Engineer: The target is YsmB, an uncharacterized helix-turn-helix transcriptional regulator from Bacillus subtilis. Its site spans several helices and adjoining loops.

The target sequence is: MTSKPLEHVADIEKSLRHIAAIIKQKGREILNQYAITPPQFVGLQWLYELGDMTIGELSGKMYLACSTTTDLIDRMQKNELVERVKDPADRRVVRIHLLPEGERIIQEVITKRQEYLRDMFESFTDEEIAIFEKSLMKLQHEMKRK

The starting minibinder, 87 residues long, is: MSFLFALPDNPTEAERRAYDRRFLGNDLIYEAVYSGDAAAFDALVDKYLDTPRKRAAARAVFAEYRRTGDRERFFDAMYEVLMGDLL

In silico complex, binder last:
């Protein structure tokens, strides 16, 4: 393995910034194909990843006051994306539960993002993709560790 | 997924302060807009938003809200301004 000269790091830093911007733009284009808004998508995504959550828990994840989050949840419930359920361990606790339509939307958005990347990798060999994945996962781990 | 960034389980003091500041700034900005307090909104944008781009975007979103009265559209657009860099 060669050394890690400063010009390689500079090029990598620039490329990561540009790739992130392109991915964000593409993600917004994909999201526009669905009848949900960015904050609704964020709320659905948290529910998808973490399971049923209280308004308080979701509010914290979304950096919103509880009253503001309640309005968002009401809109999503009206559109049958989520519902309120009682916590099985404590019936006094209400949790937000992801409904099949909400789950379908999240899964489809994830799938479309992956399809975009698959198309970009058409000129790559399987070995190049494997090395790329391993290197990105290592970098991501190092960035999260600190 | 880009939308799963959150305060870590065992945050440093700096991470907790940054989280608290952003949460509080978001809360106060929404409150100022919904209460119709344009002067408070301007001051809060200057205090809590850290780049000229975010400040300009927030002001544009608020100006559109004042023109249309569309609360849901405002909420969604402002969330993108406030949280887009983490999402």
């Amino acid at each position: 393995m060669t050394s890690k000269p400063l010009e390689h790091v500079a090029d990598i830093e620039k490329s990561l910034r540009h790739i992130a911007a392109i991915i964000k733009q593409k993600g917004r284009e994909i999201l526009n194909q669905y009848a949900i808004t960015p904050p609704q998508f964020v709320g659905l995504q948290w529910l998808y990843e973490l399971g049923d959550m209280t308004i308080g828990e979701l509010s914290g994840k979304m950096y919103l006051a509880c009253s503001t989050t309640t309005d968002l949840i009401d809109r999503m419930q009206k559109n049958e994306l989520v519902e309120r359920v009682k916590d099985p361990a404590d019936r006094r606790v209400v949790r937000i539960h992801l409904l099949p339509e909400g789950e379908r939307i999240i899964q489809e958005v994830i799938t479309k993002r992956q399809e975009y990347l698959r198309d970009m990798f058409e000129s790559f060999t399987d070995e190049e993709i494997a090395i790329f994945e391993k290197s990105l996962m290592k970098l991501q781990h190092e960035m999260k560790r600190k | 997924m880009s939308f799963l960034f959150a305060l870590p389980d065992n945050p440093t003091e700096a991470e907790r302060r940054a989280y608290d500041r952003r949460f509080l700034g978001n809360d106060l900005i929404y409150e100022a807009v919904y209460s119709g307090d344009a002067a408070a909104f301007d001051a809060l944008v200057d205090k809590y938003l850290d780049t000229p781009r975010k400040r300009a975007a927030a002001r544009a979103v608020f100006a559109e809200y004042r023109r249309t009265g569309d609360r849901e559209r405002f909420f969604d657009a402002m969330y993108e301004v406030l949280m887009g860099d983490l999402l």

How do they meet?

Analyst: The binder's helix 1 lies against the target's Y63 and L64 loop, helix 4 covers target T37, P39 and R75, and the N-terminal loop reaches target Q45 and W46. Every structure and outcome here is computed, with nothing measured experimentally.

Engineer: The first round is F23R+E72D. Binder F23 rests on target Y63 and L64, and E72 against target R75. What happens?

Analyst: The pair is predicted to strengthen binding and becomes the running best. R23 keeps target Y63 and hydrogen-bonds to S59 and the L64 backbone, while D72 forms a salt bridge with target R75. Either swap could be responsible.

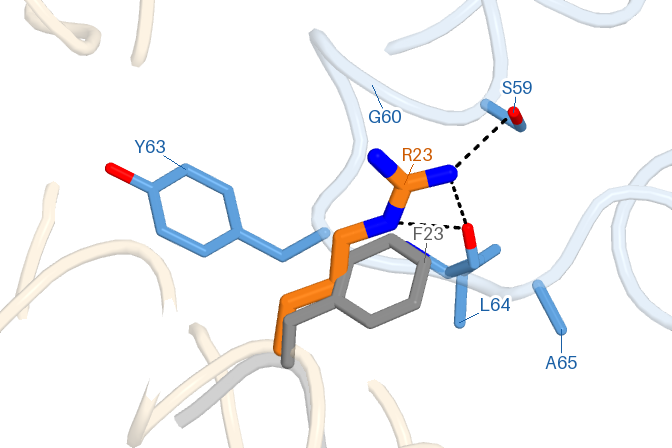
F23R beside target S59, Y63 and L64, with the old side chain gray, the new one orange and target residues blue. Dashes in these pictures mark polar contacts in a single prediction; the description keeps to bonds found in a majority of the models.

Engineer: What about D72W, replacing that helix 4 partner of target R75?

Analyst: It ranks about level and is not kept. W72 lies against target D71 and R75, so either packing compensates for the salt bridge or the bridge contributes little.

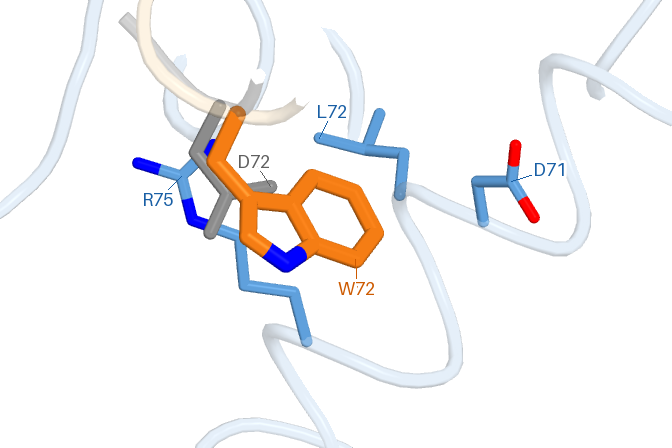
D72W with target D71, L72 and R75.

Engineer: And F3L+Y79F? Binder F3 grazes target V42, Q45 and W46. Y79, in helix 4, contacts target P39, M62 and L64 and hydrogen-bonds to the M62 backbone.

Analyst: A predicted loss, so both are dropped. L3 meets target W46, and F79 keeps the packing without the hydrogen bond. The missing hydroxyl may matter, but neither swap is isolated.

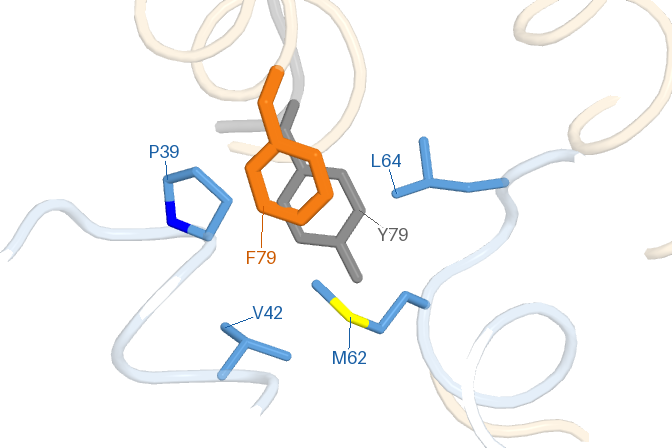
Y79F among target P39, V42, M62 and L64.

Engineer: Binder D76 hydrogen-bonds to target T37, touches P39 and pairs with R75. How does D76R fare?

Analyst: It ranks far lower and is discarded. No reliable pose emerges. Plausibly, a long, positive side chain disrupts the bond to target T37 and repels R75.

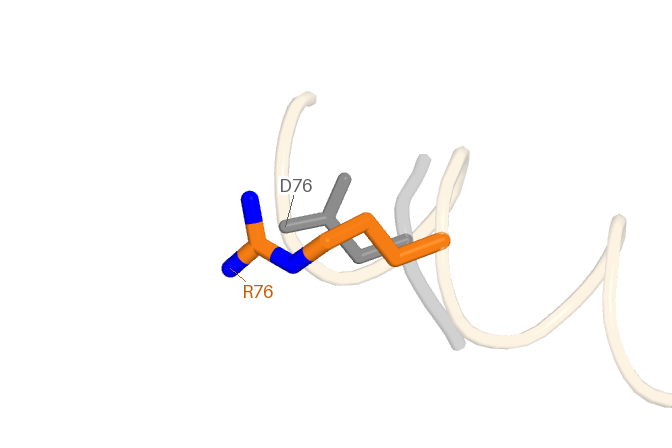
D76R, with the old binder overlaid on the new pose.

Engineer: What of F3L+D27I? Binder F3 only skims the target, and D27, in helix 1, touches target A65.

Analyst: This is computed to be slightly favorable, and both carry forward. L3 contacts target Q45, while I27 covers target L64 as well as A65. That nonpolar patch may suit isoleucine better than a carboxylate, though the credit cannot be divided.

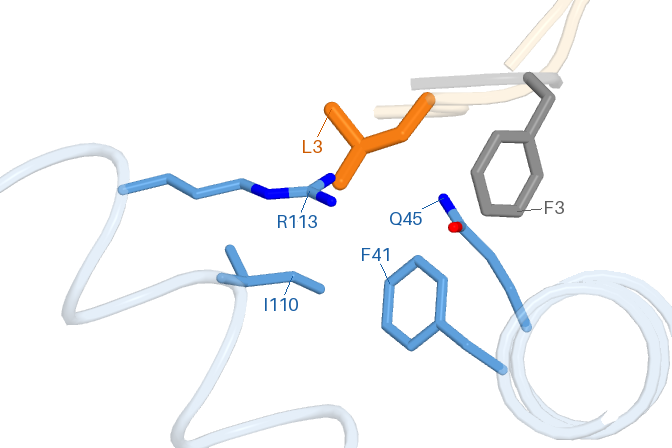
F3L near target F41, Q45, I110 and R113, with the old binder overlaid on the new pose.

Engineer: Does L4V change anything? That binder loop residue has no consistent target contact.

Analyst: It is expected to be a much weaker binder, so L4 stays. The complex has no dependable pose, and the earlier contacts don't explain why.

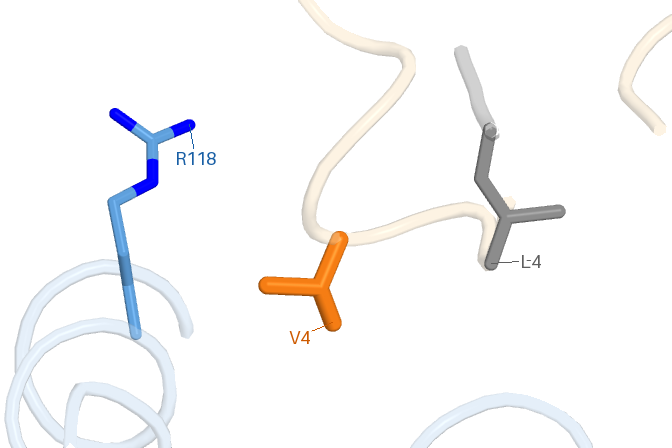
L4V near target R118, with the old binder overlaid on the new pose.

Engineer: Next is F5P+E15Q+Y30L+Y79F. Binder F5 and E15 lack steady contacts, Y30 touches target L64, and Y79 still bonds to the target's M62 backbone.

Analyst: A slight predicted gain makes this the running best. P5 brushes target Y63, Q15 stays clear, and L30 skims target L64 and T68. F79 nestles among target P39, V42, M62 and L64. The hydroxyl appears dispensable in this combination, perhaps because nonpolar packing suffices.

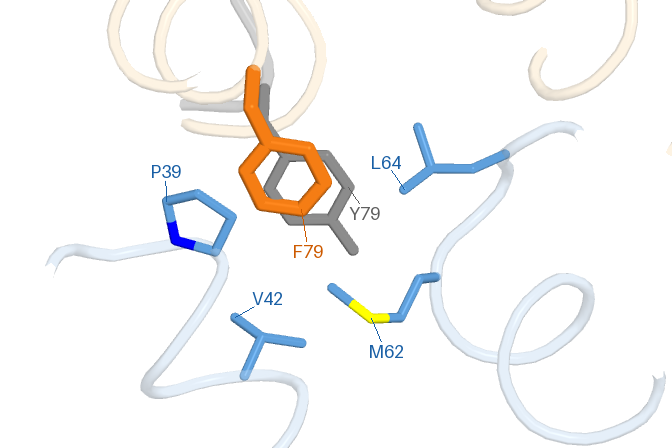
Y79F with target P39, V42, M62 and L64.

Engineer: And A63R, in binder helix 3, where alanine has no regular target partner?

Analyst: The prediction is essentially unchanged, and the swap is left out. Arginine finds no partner either, probably because it sits outside the interface.

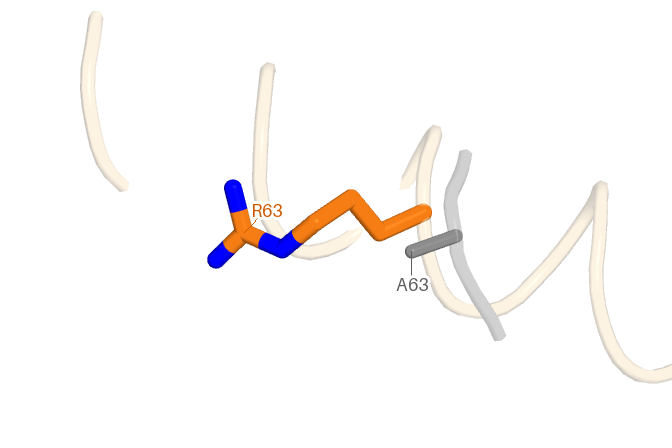
A63R on the binder.

Engineer: How about D72Q+M83A? In binder helix 4, D72 pairs with target R75 and M83 leans on target Y63.

Analyst: The pair is predicted to weaken binding and is set aside. Q72 hydrogen-bonds to target R75, A83 merely grazes target M62, and binder D76 loses its salt bridge. Since position 72 tolerates tryptophan, lost methionine packing is a reasonable suspect, though unproven.

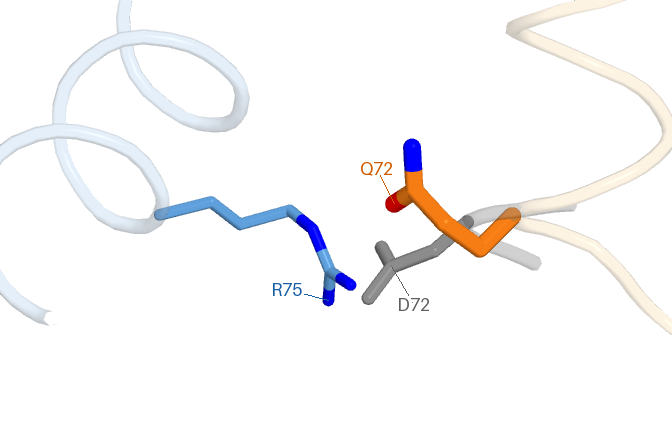
D72Q beside target R75.

Engineer: Consider L4A+R23F+I27L+R71H. Binder L4 now contacts target V42 and W46, R23 and I27 hold the target loop around L64, and binder R71 forms a salt bridge with target D71.

Analyst: That is computed to be strongly unfavorable, so none is kept. The pose is too uncertain to read contacts from. Shortening L4 may contribute, given L4V, but any of the four could matter.

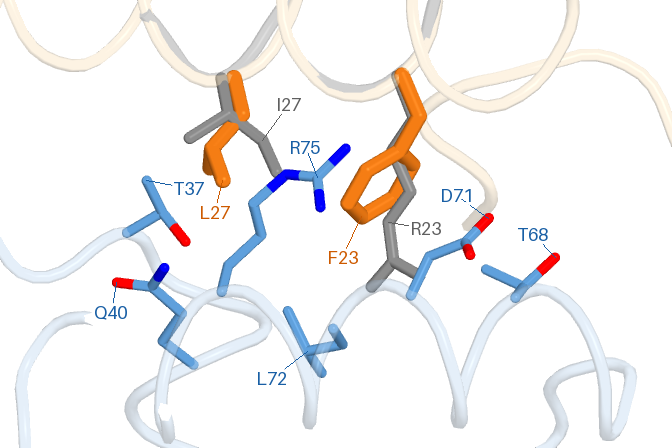
R23F+I27L near target T37, T68 and R75, with the old binder overlaid on the new pose.

Engineer: What does P5M+D72T do? Binder P5 lightly touches target Y63, and D72 has its bridge to target R75.

Analyst: It ranks about the same, leaving the running best in place. The pose shifts, the M5 backbone hydrogen-bonds to target Y63, and T72 rests on target R75. The charge at 72 again looks optional.

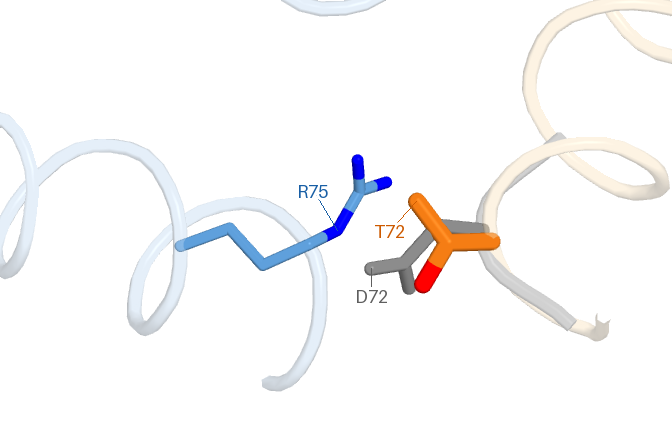
D72T beside target R75.

Engineer: And P11A+D72G? Binder P11 has no lasting target contact, while D72 both touches and pairs with target R75.

Analyst: Neither gain nor loss is predicted, so neither swap stays. A11 remains uninvolved, and G72 hardly reaches target R75. This suggests the side chain at 72 supplies little.

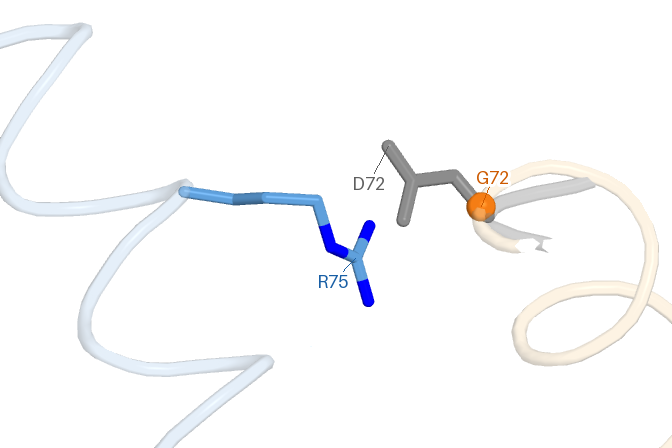
D72G beside target R75.

Engineer: Then R23V+G84Y? Binder R23 touches target Y63 and bonds to S59 and the L64 backbone. The binder's G84 backbone bonds to target K24.

Analyst: Predicted binding holds roughly steady, and the running best stands. V23 retains target Y63 without the hydrogen bonds, and Y84 lies against target K24. Either arginine's bonds are expendable or the tyrosine offsets their loss.

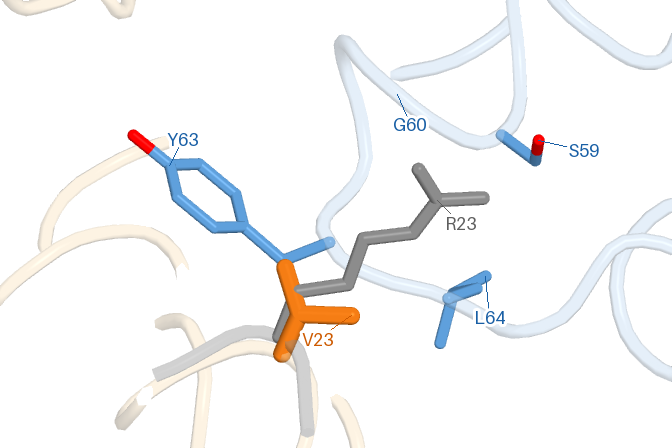
R23V with target S59, G60, Y63 and L64.

Engineer: What about P5W, where the binder's proline just brushes target Y63?

Analyst: It is computed to be about neutral and isn't adopted. Tryptophan also only brushes that tyrosine, so its bulk seems to go unused.

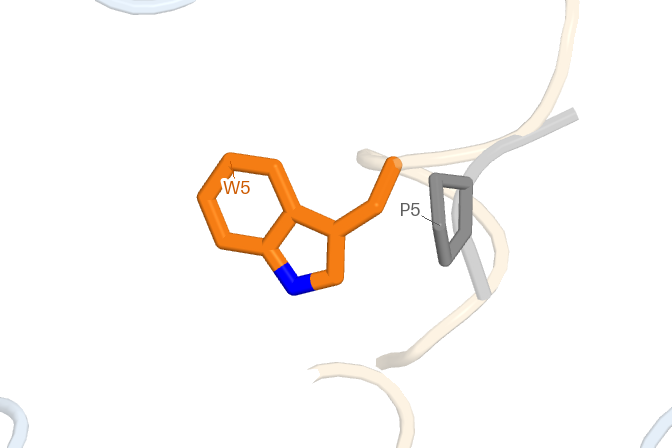
P5W on the binder.

Engineer: How does A6E+Y19L compare? Binder A6 touches target W46. Y19, in helix 1, contacts target Y63 and bonds to the G60 backbone.

Analyst: The ranking barely moves, so both are passed over. E6 keeps target W46 but approaches the like-charged E49, and L19 keeps target Y63 without the hydrogen bond. New contacts from binder M1 and L3 may compensate.

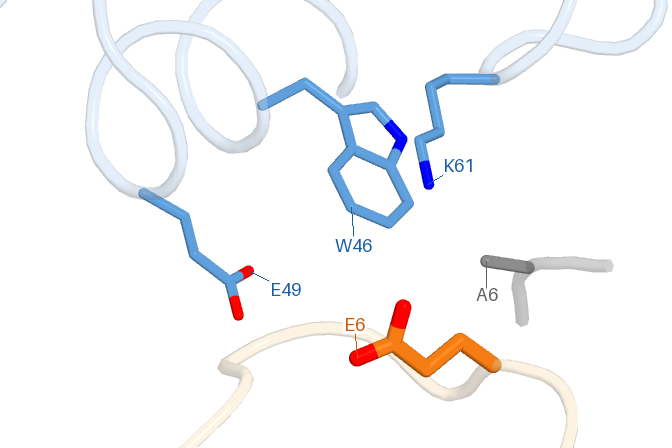
A6E near target W46, E49 and K61.

Engineer: And V33A, at a binder helix 1 position with no steady target contact?

Analyst: It ranks higher and becomes the running best. A33 also stays off the target, but binder F79 and E80 gain contact with target P38, and L86 with target V42, while G84 loses its bond to target K24. The smaller side chain may let helix 4 settle differently.

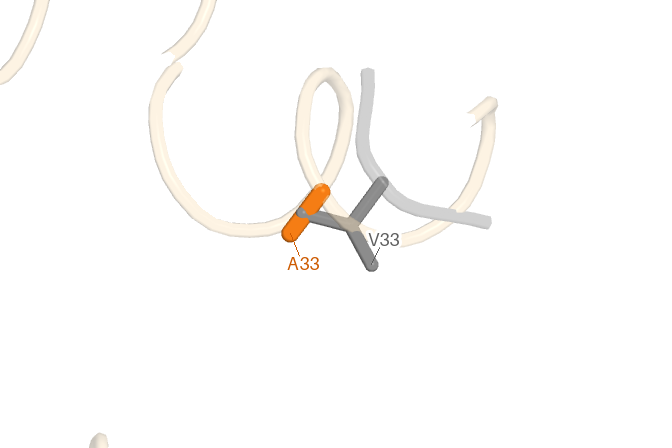
V33A on the binder.

Engineer: Which design is best overall?

Analyst: That one, which is expected to be a far stronger binder than the start and has a confidently predicted interface. It carries F3L+F5P+E15Q+F23R+D27I+Y30L+V33A+E72D+Y79F.

Its sequence is: MSLLPALPDNPTEAQRRAYDRRRLGNILILEAAYSGDAAAFDALVDKYLDTPRKRAAARAVFAEYRRTGDRDRFFDAMFEVLMGDLL

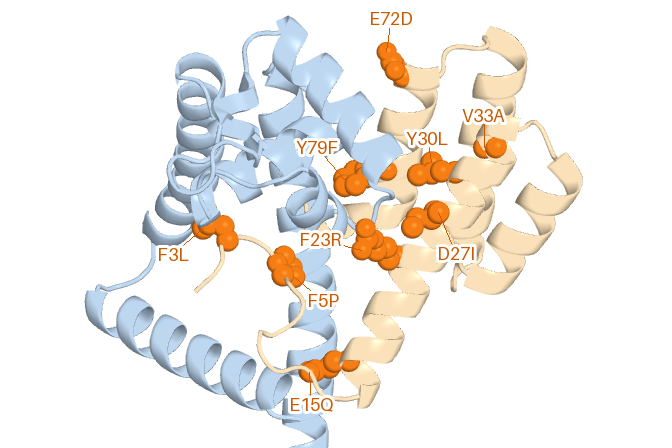
The final complex, with the target pale blue, the binder pale orange and side chains that differ from the start as orange spheres.

Engineer: So what does this target want from a binder?

Analyst: The predictions favor a helix 4 with aromatic F75 and F79 over target P39 and L64, acidic D76 beside target T37 and R75, and probably M83 against target Y63. In helix 1, they favor side chains at 19 and 23 that cover target Y63, with hydrogen bonds possibly optional, a nonpolar residue at 27 for target L64 and A65, and a small alanine at 33. The binder's loop does best with leucine at 4, against target Q45 and W46. Binder positions 5 and 72 accept varied side chains. Avoid arginine at 76 and shortening L4, and be wary of trimming M83.